# Mutating a minibinder against Small CPxCG-related zinc finger protein

The target is Small CPxCG-related zinc finger protein: MSDHEELTTCEGCSKPIHNGDRYHRGGDVDLCEECAPDYLDLLVTPNSFTDADGGPLTAETAQAIFDEHIAAGGSAEDKMVSKP

The starting minibinder: SRIRAVAERLSGGRYRVILRYRDRGRPRVLDVIIAPASEIELDQAIVNVVAMAPGLSDRNQRLAAREIRRAIRAVQ

Predicted structure:
Amino acid sequence: MSDHEELTTCEGCSKPIHNGDRYHRGGDVDLCEECAPDYLDLLVTPNSFTDADGGPLTAETAQAIFDEHIAAGGSAEDKMVSKP
Amino acid sequence: SRIRAVAERLSGGRYRVILRYRDRGRPRVLDVIIAPASEIELDQAIVNVVAMAPGLSDRNQRLAAREIRRAIRAVQ
Repeated sequence: MSDHEELTTCEGCSKPIHNGDRYHRGGDVDLCEECAPDYLDLLVTPNSFTDADGGPLTAETAQAIFDEHIAAGGSAEDKMVSKP
Repeated sequence: SRIRAVAERLSGGRYRVILRYRDRGRPRVLDVIIAPASEIELDQAIVNVVAMAPGLSDRNQRLAAREIRRAIRAVQ
């Protein structure tokens, strides 16, 4: 599968997300890096994010994820994106 | 709805933050002072300020946080 193949579509802007792109998978929606939430959004609205069991994150879990990101040298302004 | 924040740098590493927003059509103003000692404390303070603003949807809480961050950065 080439890197130019469309993997999915951004729910925020309708642009295609291609194989190899960094993007955010949030429950039932996929968001490109531009539309993706940042780590401050994670702290502000934890219940908008999904845990591994499909339920909303607690404030405690969101804080732990945020703290881990900061400890790894990241910032609150970084987008919550990854490669598939 | 329209969300606006302004910030004023004060002495001693403090900031006055004024958040203007609408709650069910009514204009509201939140006017607070924060004293973050680091970037991490600033992030936490922004979260706390947004939590003090009743009647914001999840989307508007995120917008308010971004507006507050922008306003503080402009006066740092």

Every structure and effect on binding described here is predicted by a computer model, not measured.

## The nonpolar patch and its borders

Round 1 makes the binder mutations V47I/V50Y/A65L. Val47 rests against target Leu43, Val50 grazes target Val44, and Ala65 grazes target Leu40 and Val44. Predicted binding is far weaker than for the starting design, which remains the running best. The variant cannot be placed reliably on the target. All three side chains grow, so crowding is a plausible cause.

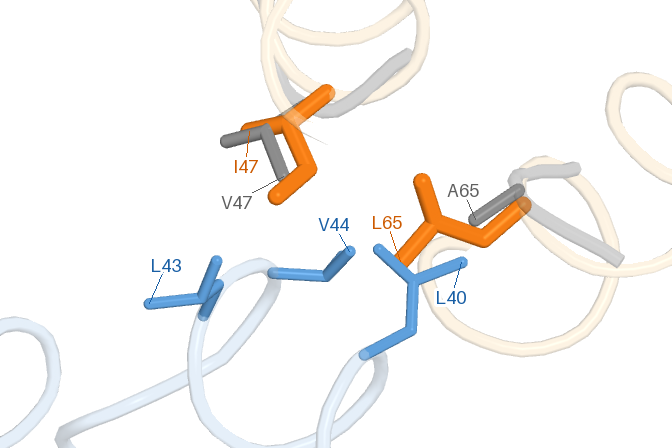
V47I/A65L overlaid on the earlier pose near target Leu40, Leu43 and Val44, with old side chains gray, new ones orange and target residues blue. Here and below, any dashes link polar atoms that lie close in one sampled model; the text goes by what most predictions agree on, which may be fewer bonds.

Round 2 tries I40A/Q61R, where binder Ile40 lies against target Ile70 and binder Gln61 against target Thr45. Predicted affinity rises, making this the running best. Ala40 has no stable partner, Arg61 brushes target Val44 and Thr45, and binder Asp43 gains contact with target Ala76. The first helix may settle differently, but neither mutation can be credited alone.

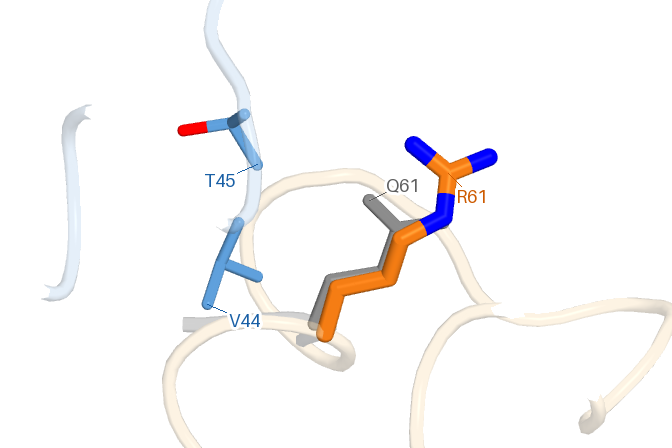
Q61R beside target Val44 and Thr45.

Round 3, V47L/A65Y, returns to binder Val47, seated on target Leu43, and binder Ala65, just reaching target Leu40 and Val44. The modelled interface deteriorates sharply, leaving no trustworthy arrangement. As in round 1, both positions gain bulk, suggesting that at least one has little room to spare.

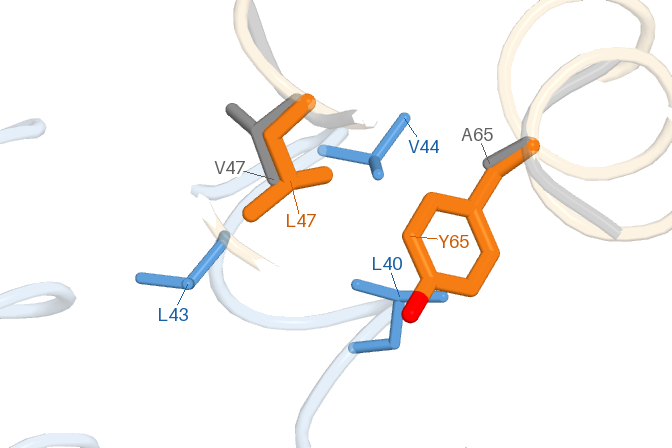
V47L/A65Y superimposed on the earlier pose, with target Leu40, Leu43 and Val44.

Round 4 combines R24D/I34V/D43Y. The binder's Arg24, in a loop, and Ile34, in a strand, have no lasting target contact, while its Asp43 meets target Phe66 and Ala76. Predicted binding is about the same, so the running best stays. Tyr43 leans on target Leu40 and Ala76 and hydrogen-bonds to target Glu77, perhaps offsetting the lost Phe66 contact. Asp24 and Val34 remain unengaged.

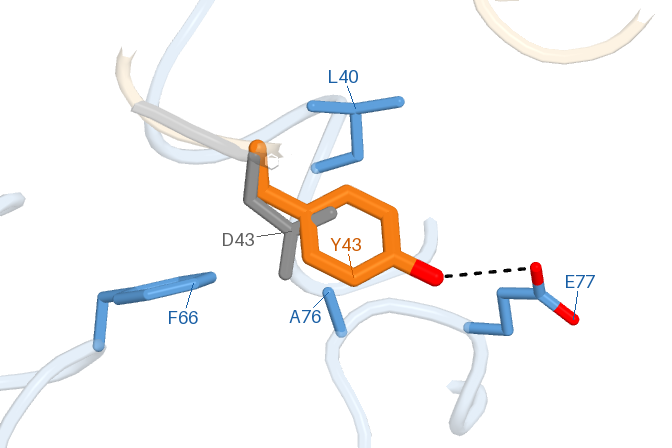
D43Y among target Leu40, Phe66, Ala76 and Glu77.

Round 5 introduces A40L/Q44R/R61K. Beforehand, binder Ala40 has no stable partner, Gln44 hydrogen-bonds to target Gln63, and Arg61 skims target Val44 and Thr45. The variant is predicted to bind much more weakly. Leu40 reaches target Phe66, Arg44 forms a salt bridge with target Asp67 in place of the hydrogen bond, and Lys61 meets target Thr45, while binder Asp43 loses target Ala76. Larger side chains may shift the first helix, so attractive new contacts need not mean a better overall fit.

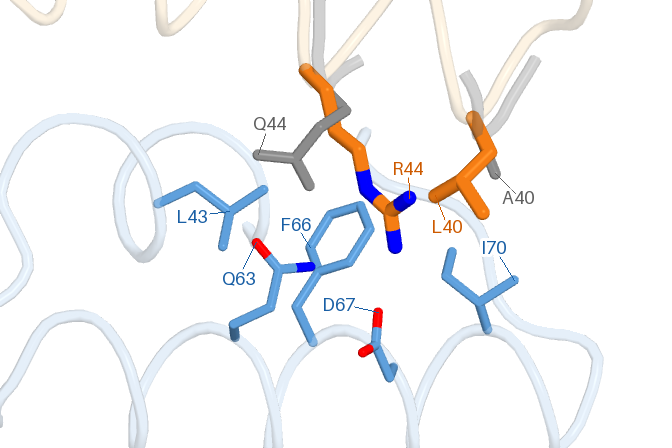
Q44R/A40L with target Leu43, Gln63, Phe66, Asp67 and Ile70.

## Polar contacts on both binder helices

Round 6 tests D58Y/R69Y on the second helix. Asp58 lies against target Thr45, and Arg69 forms a salt bridge with target Glu77. Predicted affinity falls steeply, and the binder's placement becomes uncertain. Rigid rings replace charged side chains, so either bulk or lost charge could be responsible.

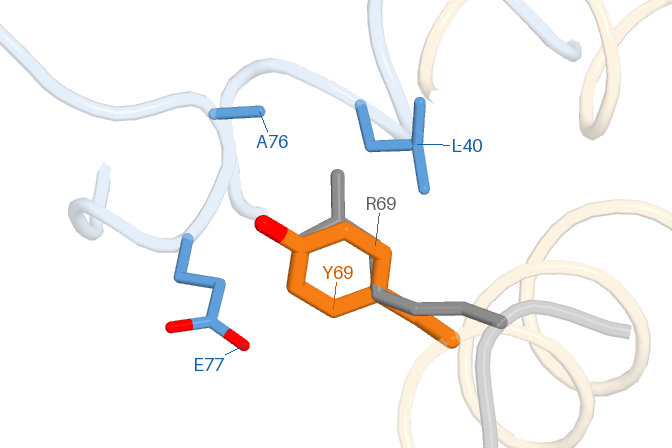
R69Y near target Leu40, Ala76 and Glu77.

Round 7 makes Q44N/V49I on the first helix, where Gln44 hydrogen-bonds to target Gln63 and Val49 has no regular target partner. Predicted binding is stronger, and both mutations join the running best. Asn44 keeps the hydrogen bond, while Ile49 stays out of contact. The shorter amide may hold that bond with less flexibility, or isoleucine may support the helix, but the contacts do not explain the gain.

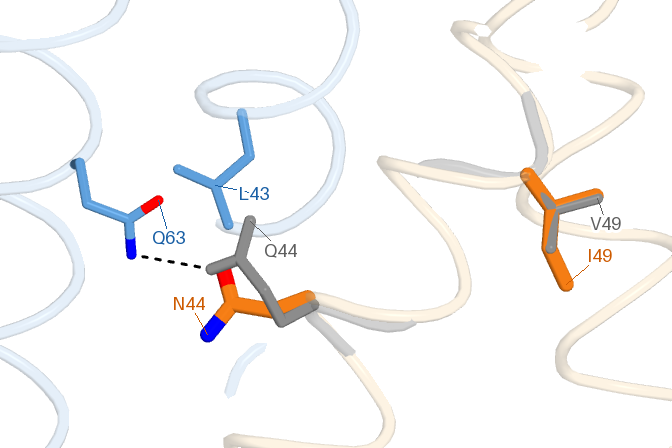
Q44N/V49I with target Leu43 and Gln63.

Round 8 brings A40I/D43S/R61K. In the running best, Ala40 now grazes target Ile70, Asp43 meets target Phe66 and Ala76, and Arg61 brushes target Val44 and Thr45. Predicted affinity holds roughly level, and the mutations are set aside. Ile40 settles against target Phe66 and Ile70, Ser43 retains only target Phe66, and Lys61 skims target Val44. Gains and losses may cancel.

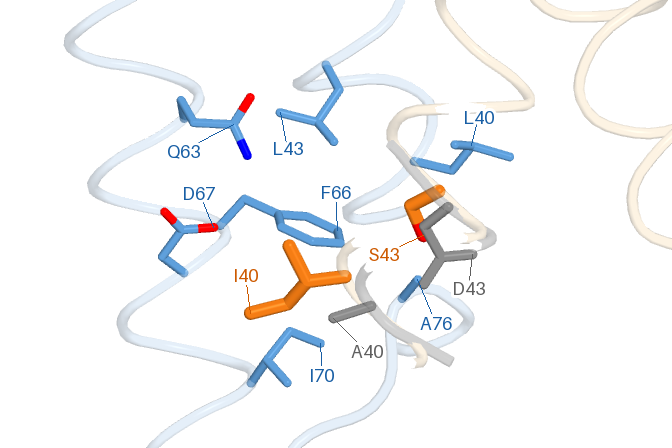
D43S/A40I amid target Leu40, Leu43, Gln63, Phe66, Asp67, Ile70 and Ala76.

## The target's acidic side chains

Round 9 applies D43G/R66K. Binder Asp43 sits against target Phe66 and Ala76, and binder Arg66 forms salt bridges with target Asp38 and Asp41. Together the mutations are expected to hurt binding. Lys66 preserves the bridges, whereas Gly43 only faintly contacts target Leu40, Leu43 and Phe66. Glycine removes packing and tends to loosen helices, though lysine may also be an imperfect substitute for arginine.

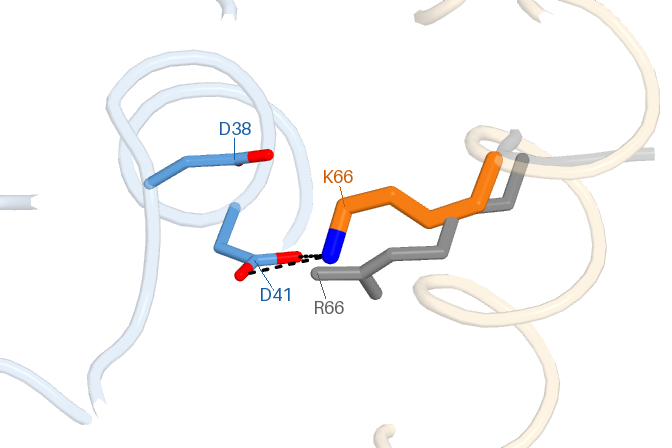
R66K facing target Asp38 and Asp41.

Round 10 tries R66S/R69Q. Binder Arg66 pairs with target Asp38 and Asp41, while binder Arg69 bridges to target Asp38 and Glu77 and lies along target Leu40. Predicted binding is far weaker, with no dependable bound arrangement. Shorter, neutral side chains cannot form salt bridges, which probably leaves this acidic surface poorly matched.

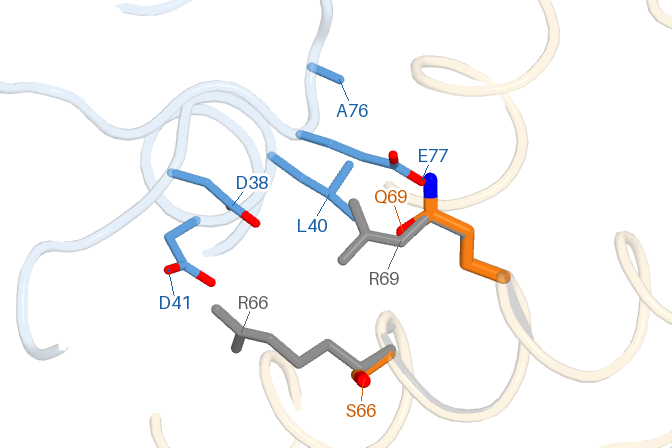
R69Q/R66S overlaid on the earlier pose, with target Asp38, Leu40, Asp41, Ala76 and Glu77.

Round 11 combines V50I/R61K/R69L. Val50 grazes target Val44, Arg61 brushes target Val44 and Thr45, and Arg69 engages target Asp38, Leu40 and Glu77. This variant is predicted to bind more tightly and becomes the running best. Ile50 still only grazes target Val44, Lys61 sits more firmly on target Thr45, and Leu69 lightly touches target Leu40 and Glu77. The salt bridges of Arg69 thus appear dispensable here, which points toward Arg66 as the costlier loss in round 10. The source of the gain is unresolved, since R61K also appears in rounds 5 and 8 without a net benefit.

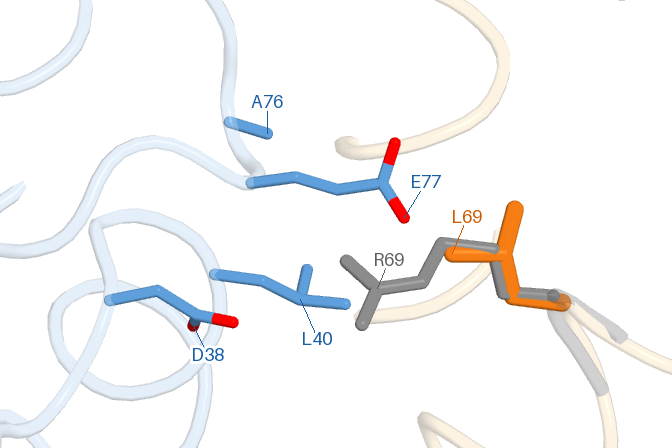
R69L beside target Asp38, Leu40, Ala76 and Glu77.

## Around target Asp41 and Thr45

Round 12 makes D43E/R62D/R73M. Binder Asp43 contacts target Phe66 and Ala76, and binder Arg73 pairs with target Glu77. Binder Arg62 forms a salt bridge with target Asp41 and hydrogen bonds with target Thr45 and Ser48. The modelled interface deteriorates severely, and no clear docking emerges. Asp62 would put negative charge beside target Asp41, and Met73 cannot form a salt bridge, so both are plausible contributors.

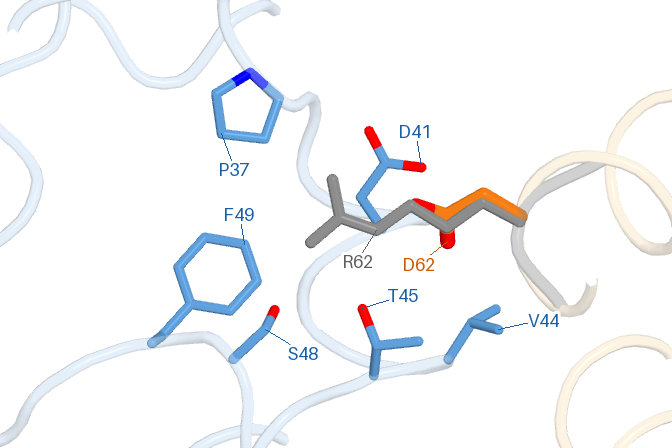
R62D superimposed on the earlier pose, with target Pro37, Asp41, Val44, Thr45, Ser48 and Phe49.

Round 13 tests K61L/R62H. Lys61 rests on target Thr45, next to the links from Arg62 to target Asp41, Thr45 and Ser48. Predicted affinity falls a long way, and the new contacts cannot be read reliably. Histidine is shorter than arginine and mostly uncharged, so it probably cannot span the same partners; Leu61 may add to the loss.

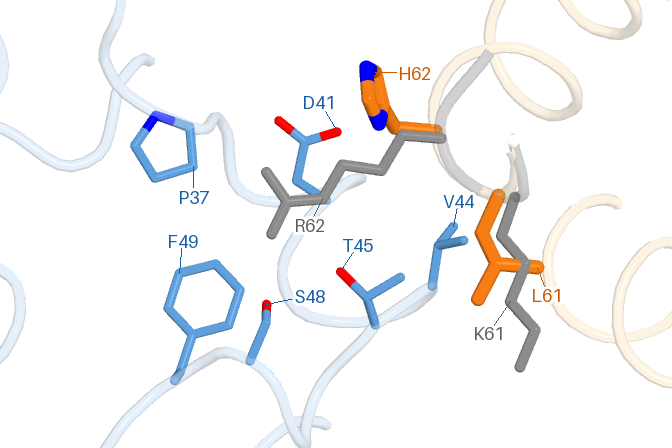
R62H/K61L placed on the earlier pose near target Pro37, Asp41, Val44, Thr45, Ser48 and Phe49.

Round 14 introduces V47M/D58L/R62Q, altering the binder's contacts with target Leu43, with target Thr45, and with target Asp41, Thr45 and Ser48, respectively. The set is expected to hurt binding greatly, and the complex is left poorly defined. Glutamine can donate hydrogen bonds but lacks arginine's charge and reach. That may matter, although the other mutations could also disturb the fit.

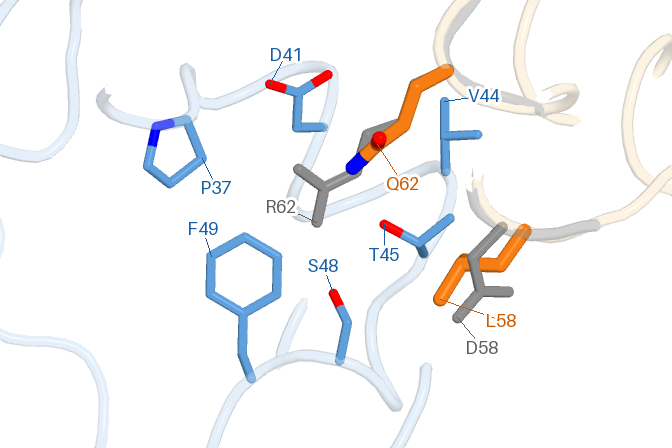
R62Q/D58L overlaid on the earlier pose, with target Pro37, Asp41, Val44, Thr45, Ser48 and Phe49.

Round 15 applies D58Y/R66K, where Asp58 touches target Thr45 and Arg66 bridges to target Asp38 and Asp41. Predicted binding is much weaker. Yet Tyr58 still meets target Thr45, Lys66 keeps the bridges and adds target Leu40, and binder Leu69 settles against target Glu77. These contacts do not account for the drop. Each mutation also features in an earlier setback, so either could be responsible.

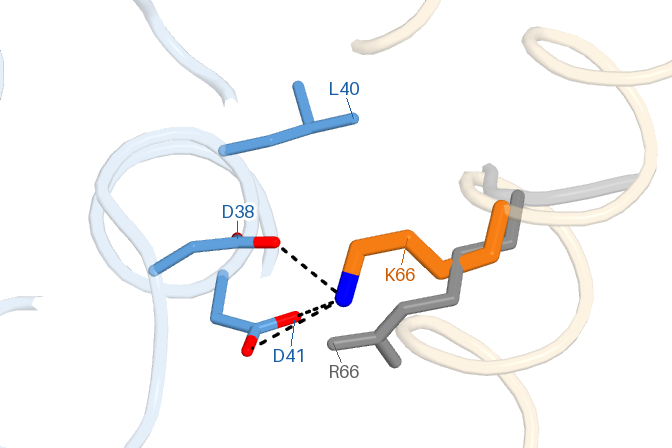
R66K with target Asp38, Leu40 and Asp41.

Round 16 tries N44T/R62L. Binder Asn44 hydrogen-bonds to target Gln63, and binder Arg62 holds target Asp41, Thr45 and Ser48. The variant is predicted to bind far more weakly and finds no convincing position. Leucine's side chain offers neither charge nor hydrogen bonds, a likely problem at this polar site, though the effect of Thr44 cannot be separated.

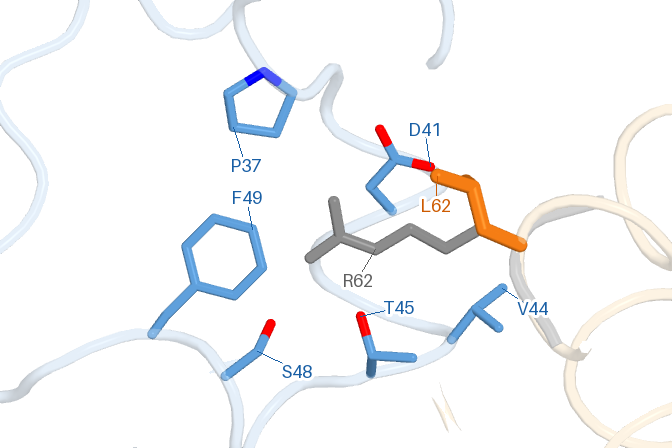
R62L set onto the earlier pose beside target Pro37, Asp41, Val44, Thr45, Ser48 and Phe49.

## Near target Val44 and across the binder's surface

Round 17 brings I50W/K61M. Ile50 lightly contacts target Val44, and Lys61 lies on target Thr45. Predicted affinity falls sharply, with no reliable geometry for the complex. Like tyrosine in round 1, tryptophan may be too large for position 50. Met61 also removes a positive charge near an acidic target, as Leu61 does in round 13.

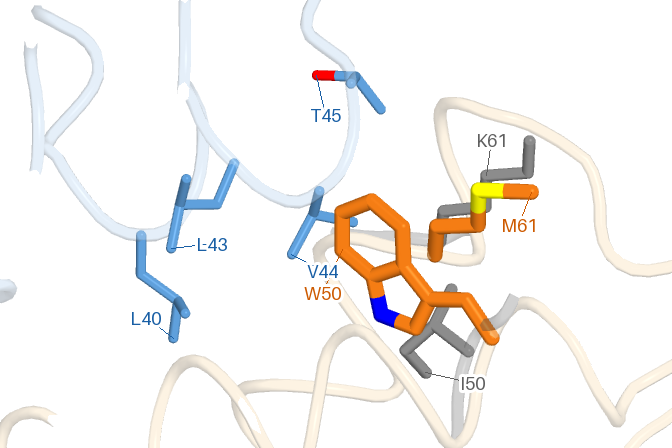
K61M/I50W superimposed on the earlier pose, with target Leu40, Leu43, Val44 and Thr45.

Round 18 makes R24D/N60D. Neither binder Arg24, in its loop, nor Asn60, on the second helix, consistently touches the target. Predicted binding is essentially unchanged, and the running best stands. The new aspartates also lack target partners, which probably explains why the extra negative charge is tolerated.

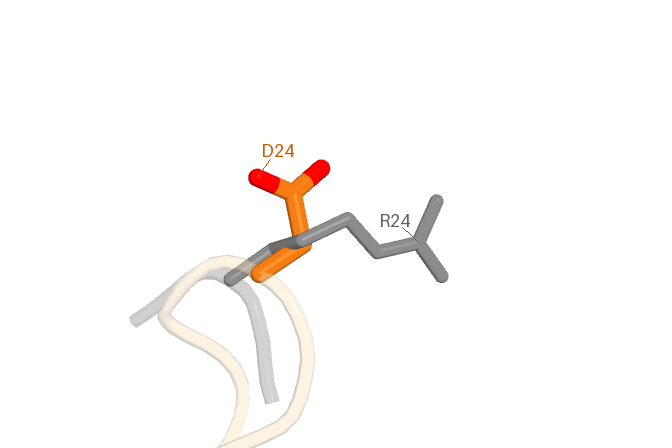
R24D, with no target residue near enough to draw.

## The whole interface

The overall best design comes from round 11 and carries I40A/Q44N/V49I/V50I/Q61K/R69L relative to the start. Its predicted binding is far stronger than the starting design's, and its interface is modelled with confidence.

Its sequence: SRIRAVAERLSGGRYRVILRYRDRGRPRVLDVIIAPASEAELDNAIVNIIAMAPGLSDRNKRLAAREILRAIRAVQ

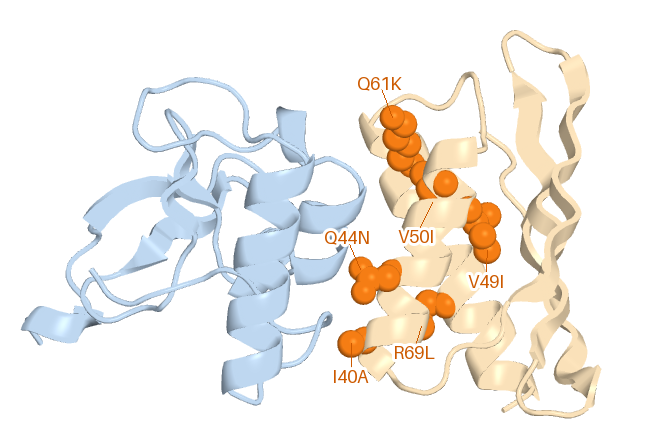
The final complex, with the target pale blue, the binder pale orange and side chains that differ from the start as orange spheres.

The predictions favor positive charge along the binder's second helix: Arg62 for target Asp41, Thr45 and Ser48, Arg66 for target Asp38 and Asp41, and Arg73 for target Glu77. Binder Asp58 and Lys61 rest against target Thr45, while position 69 can do without a charge. On the first helix they favor compact side chains: Val47 against target Leu43, the short amide of Asn44 for target Gln63, and Asp43 against target Phe66 and Ala76, although variants with serine or tyrosine at 43 fare about as well.

Because mutations come in groups, cautions about single positions are inferences. The predictions argue against replacing binder Arg62 or Arg66, enlarging positions 47 and 65, and placing aromatic rings at 50, bulky residues at 58 or glycine at 43. They favor a modestly sized nonpolar face beside long, positive side chains that reach the target's acids.